# Mutating a minibinder against a bacterial CENP-V/GFA protein

A tryptophan on a strand stands out at this site on a bacterial CENP-V/GFA domain-containing protein. Beside it run loops and a largely nonpolar helical surface that includes an arginine. We start with a 65-residue minibinder and apply mutations chosen by a script, always to the running best. Every structure and binding outcome here is a computed prediction rather than a measurement.

Target sequence: MSTHSPIHASAQAPAKSVTTVSCACGQVVYEAKGAPITSVICYCDDCQEGARQIELLPHAPPVQEPDGGTAYLAYRKDRVTCVRGQSLLRHHKIRAGSATNRVLATCCNSAMLISFDDAKHWVDLYRSRCNGDNWPVQMRICTKFKAAHHIIPAGVPQHPHYPLSLIMKLVRARFAMLLHR

Starting binder: QSFFAGLSADDRKFVILAIPFLSALERYRERKANAEERDRREVEEAERLFQEFHRQMVHHLFGNQ

Structure prediction before any mutation:
């Protein structure tokens, strides 16, 4: 049993941490450096439809929470790199013309992350593929689309749409990127 | 050259939206926090401006998925 002194653990900068995102079979791996912009569970119609379409693929691991939400870690895209298996990736669009890509590992149909064709500065890592539990969920968003019979646990802010707090986190992250920080 | 001239087109679009959004948010918060009853019209006008830029920022960040 380790007796390391936990009282100094908070002095370690989270920016040195690496979150690994792995497909179910291990052939595709991303690394995300440092802390995410935020940790969210989203209930919007597109997240629900995306989960439905992906989970119908052969052998695809689940992406949706039992309550109909999908859990993500949002990261600056300049902090996320595919380090293994890039040739195995396929972009899935839930409808023609969508700017949103659900990036799949074709070897096992694992959903790895959401990326965008437009100039959005972040990606959303599917939390089910992320190693570790270092980043507690900070908010549940777009809850107006949740099925009425599901019960969302208390203790984390719930928002029917995109809350101002999320928008501010994304805006601050973009300014940090502009300033090369 | 100016800071603005050195930005990519996409960074310029972001800054053009983000600065008025942040300014309108700060103005609304200040008016709301310091409001007397006689200031109601000014608070409502600040709120309308903030809501418009907030809608534009939401559309920029999350629109057309």
């Amino acid at each position: 049993m380790s007796t390391h002194s936990p009282i100094h653990a908070s002095a370690q900068a989270p920016a040195k941490s690496v979150t690994t995102v792995s497909c179910a079979c291990g052939q595709v791996v991303y690394e995300a450096k440092g802390a995410p912009i935020t940790s969210v569970i989203c209930y919007c119609d597109d997240c629900q439809e995306g989960a439905r379409q992906i989970e119908l693929l052969p052998h695809a691991p689940p992406v949706q929470e039992p309550d109909g939400g999908t859990a993500y870690l949002a990261y600056r895209k300049d902090r996320v790199t595919c380090v293994r298996g890039q040739s195995l990736l396929r972009h899935h669009k839930i409808r023609a013309g969508s700017a949103t890509n659900r990036v799949l590992a074709t070897c096992c149909n694992s959903a790895m992350l959401i990326s965008f064709d437009d100039a959005k500065h972040w990606v959303d890592l599917y939390r089910s593929r992320c190693n570790g539990d270092n980043w507690p969920v900070q908010m549940r968003i777009c809850t107006k689309f949740k099925a009425a019979h599901h019960i969302i646990p208390a203790g984390v802010p719930q928002h029917p749409h995109y809350p101002l707090s999320l928008i501010m986190k994304l805006v601050r992250a973009r300014f940090a990127m502009l300033l090369h920080r | 050259q100016s800071f603005f001239a050195g930005l990519s087109a996409d960074d310029r679009k972001f800054v053009i939206l983000a600065i008025p959004f942040l300014s309108a948010l700060e103005r609304y918060r200040e008016r709301k926090a310091n409001a007397e009853e006689r200031d109601r019209r000014e608070v409502e006008e600040a709120e309308r401006l903030f809501q418009e830029f907030h809608r534009q920022m939401v559309h920029h960040l999350f629109g057309n998925q």

At the outset, the binder's second and third helices lie against the target's helical stretch from L164 to L178. The end of the third helix reaches the target tryptophan, W122.

## Design 1: D39E/V43R/H54Y

All three positions are in the binder's third helix. H54 touches target I167, while D39 and V43 make no lasting contact. What D39E/V43R/H54Y does, basically, is reduce predicted binding sharply. The variant cannot be placed reliably on the target, so there are no contacts to explain the loss or single out a mutation.

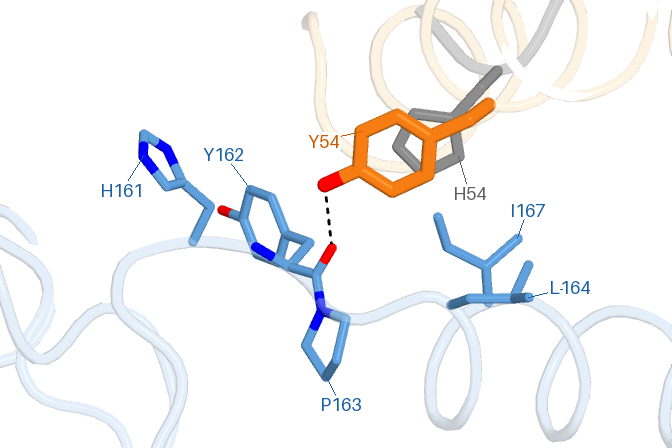
H54Y near target Y162, P163, L164 and I167, with the old side chain gray, the new one orange and target residues blue. Throughout, dashed lines are the polar contacts of just the one model drawn; some don't hold up in repeat predictions, and the text doesn't count them.

## Design 2: H54F

Here the histidine beside target I167 is the only residue changed. Once the H54F variant is considered, binding is expected to increase greatly relative to the running best. F54 reaches target P163 and L164 as well as I167. Nearby, binder M57 and F62 gain contact with I167, and V58 with Y162. A nonpolar ring probably suits this greasy patch better than polar histidine does. H54F is carried forward.

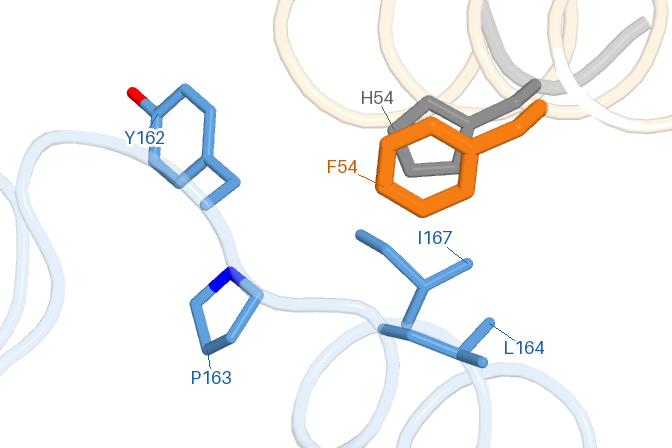
H54F with target Y162, P163, L164 and I167.

## Design 3: L61E

Binder L61, late in the third helix, nestles against target W122, I167 and L170. Introducing L61E is predicted to lower binding drastically, and no trustworthy complex emerges. The likely reason is that a carboxylate would have to shed its water to sit among nonpolar side chains that offer little compensation.

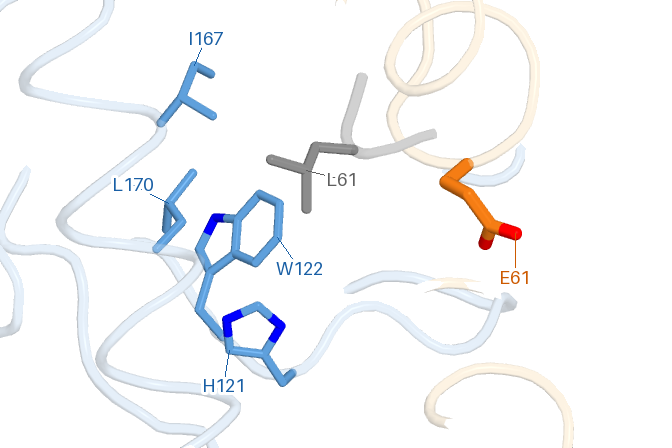
L61E laid onto the earlier design's pose, with target H121, W122, I167 and L170.

## Design 4: D11E/Q65E

Binder D11, in the second helix, forms a salt bridge with target R174 and touches L178. The terminal Q65 makes a backbone hydrogen bond to target S98. Once D11E/Q65E is introduced, the design becomes a weaker binder in the model. E11 keeps L178 but loses the salt bridge despite its unchanged charge, perhaps because it is longer. E65 holds no lasting contact. Either loss could matter.

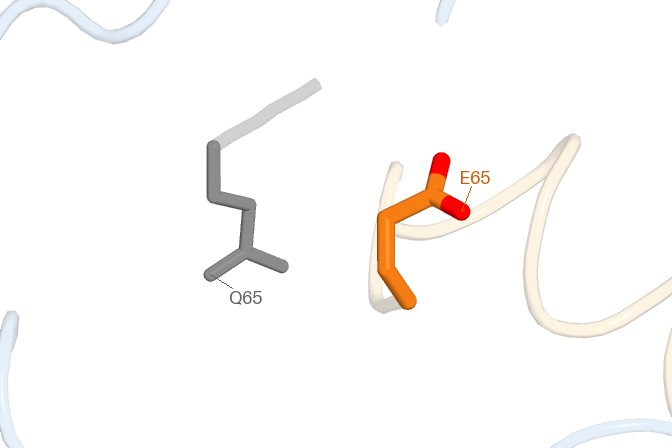
Q65E, with the old binder laid onto the new pose and no target residue close enough to draw.

## Design 5: A5E/L61F

Binder A5, in the first helix, has no regular partner on the target, while L61 contacts W122, I167 and L170. Predicted affinity following A5E/L61F turns out higher. F61 keeps leucine's partners and adds H121, V171 and a backbone hydrogen bond to K120, although binder M57 loses I167 and V171. E5 stays out of the interface. The larger ring plausibly fills the space beside W122 better, but it is not tested alone. Both mutations are kept.

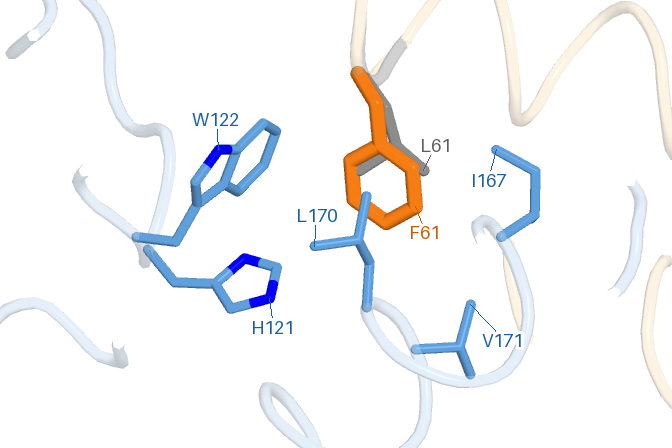
L61F with target H121, W122, I167, L170 and V171.

## Design 6: F54W/F61M

Binder F54 lies on target P163, L164 and I167, and F61 sits in the cluster around W122. Introduced into the running best, F54W/F61M produces a large predicted loss in binding. W54 adds Y162, but M61 gives up I167, V171 and the bond to K120. Binder F21 and F50 both lose L164. The bulky tryptophan may displace its neighbors, or methionine may fill its space poorly.

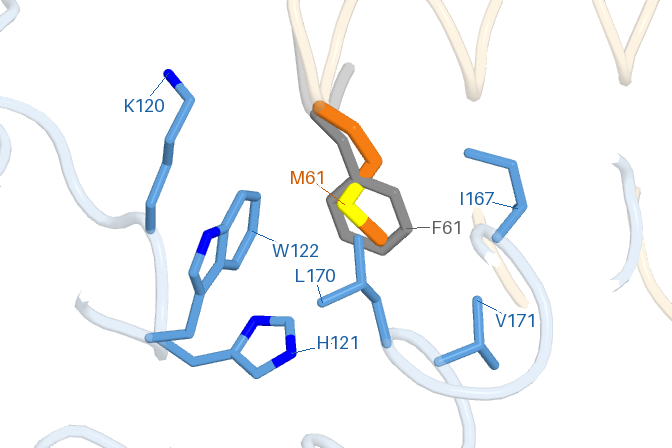
F61M with target K120, H121, W122, I167, L170 and V171.

## Design 7: F21L

Binder F21 projects from the second helix onto target L164, I167 and M168. What F21L does, basically, is cut modelled binding severely. L21 only grazes I167, and binder L22 loses V171, though M57 regains I167 and V171. Being hydrophobic is apparently not enough here: leucine seems too short to cover what the ring covers.

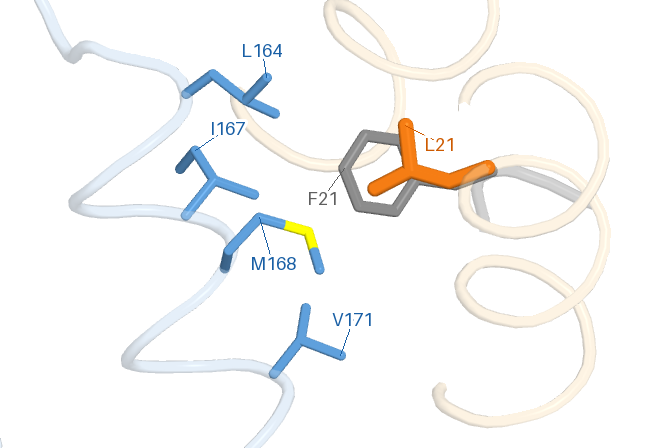
F21L with target L164, I167, M168 and V171.

## Design 8: L22F/F54L

Binder L22, in the second helix, contacts target M168, V171 and F175, while F54 covers P163, L164 and I167. With the L22F/F54L variant, binding is expected to fall far below that of the running best. F22 loses F175, L54 loses P163, and binder L25 slips off L164. The exchange preserves overall composition but seems to spoil the fit, with neither mutation isolated.

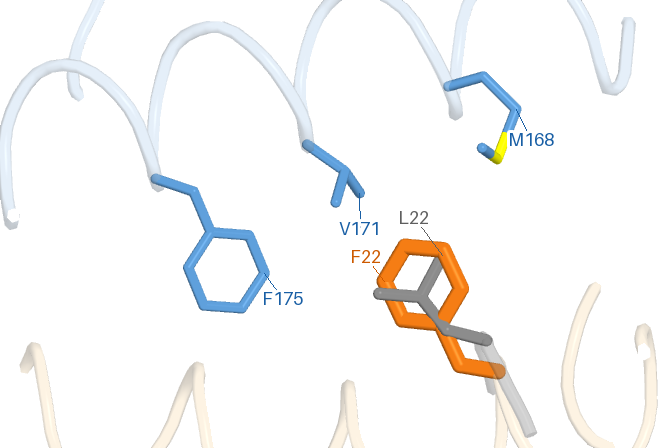
L22F with target M168, V171 and F175.

## Design 9: F14M/L25Q/Q65L

In the binder's second helix, F14 rests against target V171, R174, F175 and L178, and L25 against L164 and M168. Q65 hydrogen-bonds to the S98–T100 stretch. Introducing F14M/L25Q/Q65L is predicted to lower binding greatly, and the binder's position becomes uncertain. Removing a ring, making a nonpolar contact polar and deleting the tail's amide could each contribute.

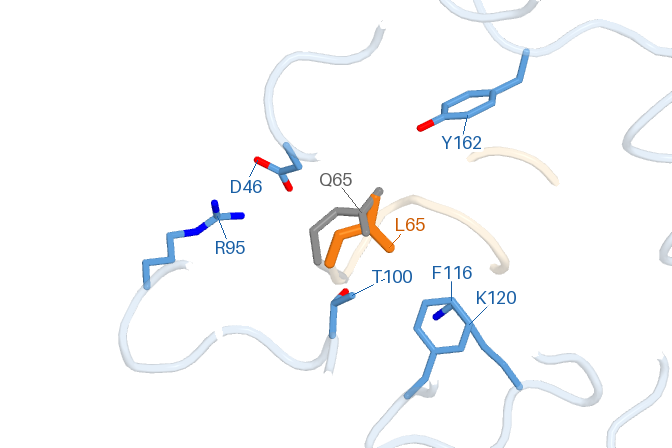
Q65L with target R95, T100, K120 and Y162 among the surrounding residues.

## Design 10: R12Q

Binder R12 is in the second helix but does not consistently touch the target. Once R12Q is introduced, the design is predicted to be neither appreciably tighter nor weaker. Q12 makes no lasting contact either, which probably explains the tolerance. A backbone bond from binder Q65 to target A99 disappears at little apparent cost. The running best keeps R12.

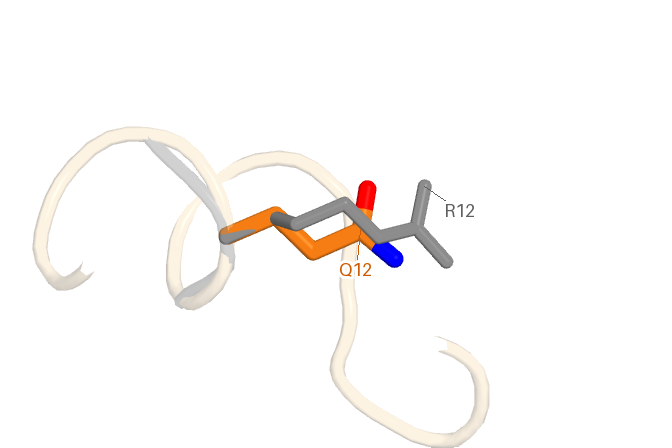
R12Q, with no target residue close enough to draw.

## Design 11: D11N/F54K/F61L

These mutations replace the binder's salt-bridge partner for target R174, its ring on P163, L164 and I167, and its ring beside W122. Computed affinity following D11N/F54K/F61L turns out much lower. N11 hydrogen-bonds to R174 in place of the salt bridge, K54 retains only I167, and L61 loses H121 and V171. Binder F14, V58 and F62 also shed contacts. Thinner packing is a likely cause, but this design cannot apportion it.

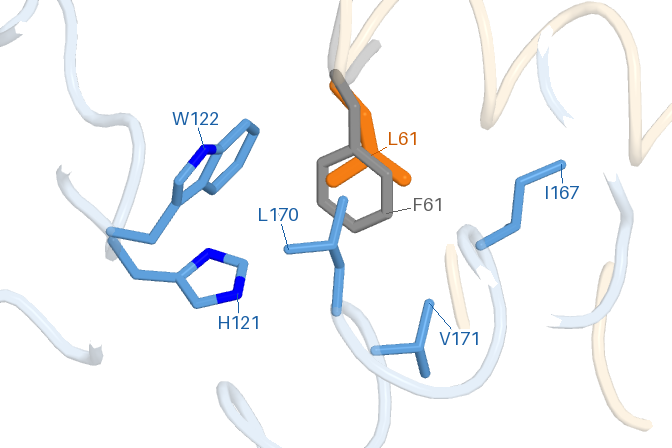
F61L with target H121, W122, I167, L170 and V171.

## Design 12: R41E/Q56K/H60F

Binder R41, Q56 and H60 are all in the third helix, and none has a steady target partner. Introduced into the running best, R41E/Q56K/H60F produces a predicted gain in binding. F60 just brushes target R174, while E41 and K56 remain outside the interface. Binder N64 gains a backbone hydrogen bond to K120, and L22 loses F175. These small shifts do not clearly explain the gain. All three mutations go forward.

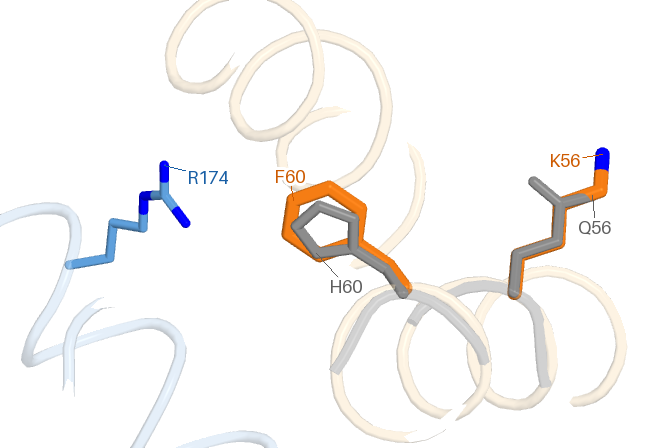
H60F and Q56K with target R174.

## Design 13: D11N/F21Q/F62L

Binder D11 pairs with target R174, and F21 now spans L164, I167, M168 and V171. F62, at the end of the third helix, contacts W122, Y162, L166, I167 and L170. What D11N/F21Q/F62L does, basically, is reduce predicted binding steeply, leaving no dependable pose. Design 7 makes the loss of F21 a reasonable suspect, but the other mutations may contribute.

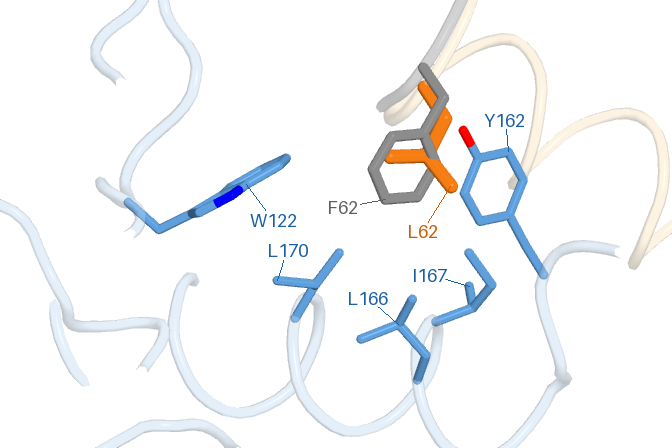
F62L with target W122, Y162, L166, I167 and L170.

## Design 14: A18V/F62R/Q65P

Binder A18, in the second helix, touches target F175. F62 sits between W122 and Y162, and Q65 hydrogen-bonds to S98, A99, T100 and Y162. Once the A18V/F62R/Q65P variant is considered, binding is expected to decrease greatly. V18 adds V171, but R62 keeps only Y162 while gaining a backbone bond to K120. P65 merely skims R95, and binder N64 loses its bonds to D118 and K120. Arginine probably suits the nonpolar cluster poorly, and proline lacks a backbone NH to donate, though neither is tested alone.

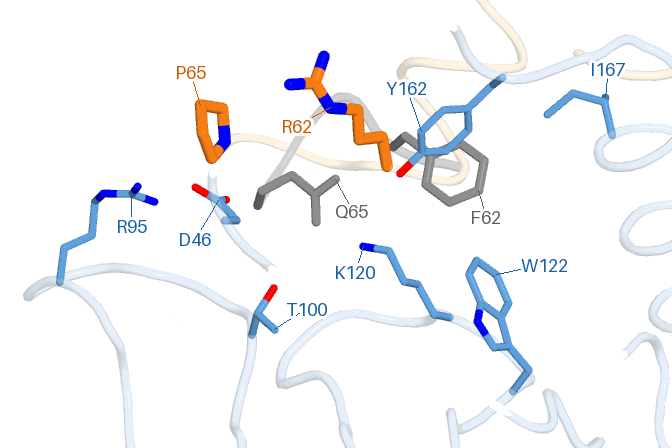
F62R/Q65P with target R95, T100, K120, W122, Y162 and I167 among the surrounding residues.

## Design 15: D11N/F54K

Binder D11 again starts out paired with target R174, and F54 with P163, L164 and I167. Introducing D11N/F54K is predicted to leave binding roughly intact. N11 hydrogen-bonds to R174 and keeps L178, K54 lightly touches Y162, P163 and L164, and binder F60 settles against R174.

Neither the salt bridge nor the ring at 54 therefore seems indispensable in this background. The contrast with design 11 points toward F61L as the problem there, although the mutations from design 12 could also be cushioning this variant. The running best is unchanged.

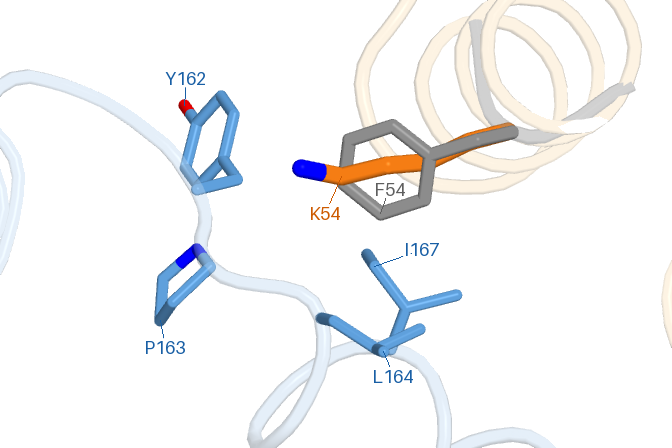
F54K with target Y162, P163, L164 and I167.

## Design 16: F50L/F61M/Q65D

Binder F50, in the third helix, touches target L164. F61 contacts H121, W122, I167, L170 and V171, and Q65 bonds to S98–T100 and Y162. Once F50L/F61M/Q65D is introduced, the model gives a weaker binder. L50 no longer holds L164, M61 loses I167, and D65 has only a glancing contact with Y162. Binder N64 also loses its hydrogen bonds. Reduced packing and a looser tail may share responsibility.

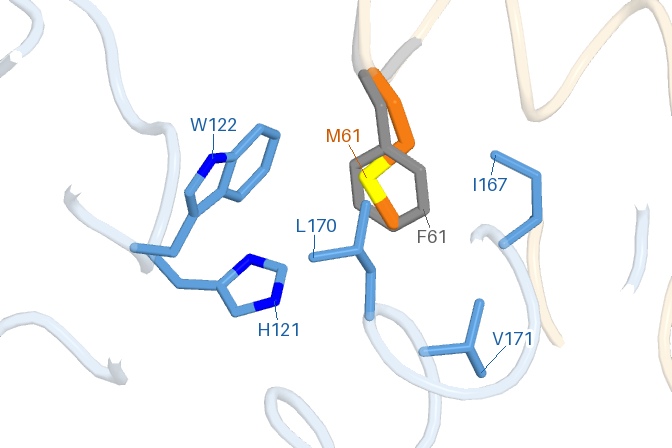
F61M with target H121, W122, I167, L170 and V171.

## Design 17: F14K

Binder F14 lies among target V171, R174, F175 and L178. Predicted affinity following F14K turns out far lower, with no credible arrangement of the complex. Lysine probably fails to replace the broad nonpolar face of the ring, and it would bring a positive charge close to R174.

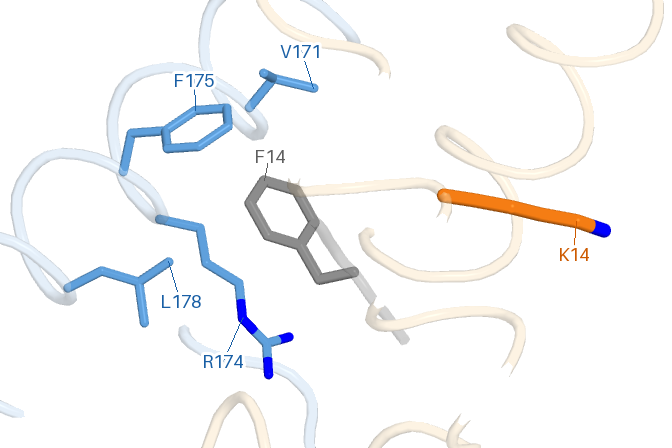
F14K laid onto the earlier design's pose, with target V171, R174, F175 and L178.

## The final design

The overall best is design 12, which carries A5E/R41E/H54F/Q56K/H60F/L61F. It has a confidently modelled interface and is predicted to bind far better than the starting binder.

Final binder: QSFFEGLSADDRKFVILAIPFLSALERYRERKANAEERDREEVEEAERLFQEFFRKMVHFFFGNQ

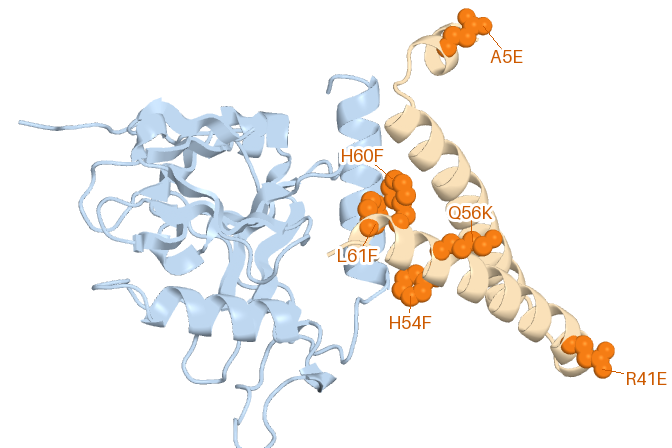
The final complex, with the target pale blue, the binder pale orange and side chains that differ from the start as orange spheres.

## What this target wants

The predictions favor broad nonpolar coverage of the target's helical surface and W122. Single mutations give the clearest support to phenylalanine at binder position 14, against V171, R174, F175 and L178, and at 21, against L164, I167, M168 and V171. They also call for a nonpolar residue at 61, where phenylalanine appears preferable to leucine or methionine, although those comparisons include other mutations.

At binder position 54, phenylalanine is strongly favored over histidine, yet lysine is tolerated in one later combination. F62 beside target W122 and Y162, along with A18, L22, L25, F50 and V58, completes the main nonpolar face, though none is tested alone.

At the edges, the predictions favor a short side chain at binder position 11 that can engage target R174, either aspartate or possibly asparagine. They also favor keeping the tail hydrogen-bonded to the target through N64 and Q65. The changes to avoid are a charge at 14 or 61, a smaller side chain at 21, and combinations that strip away several packing contacts at once.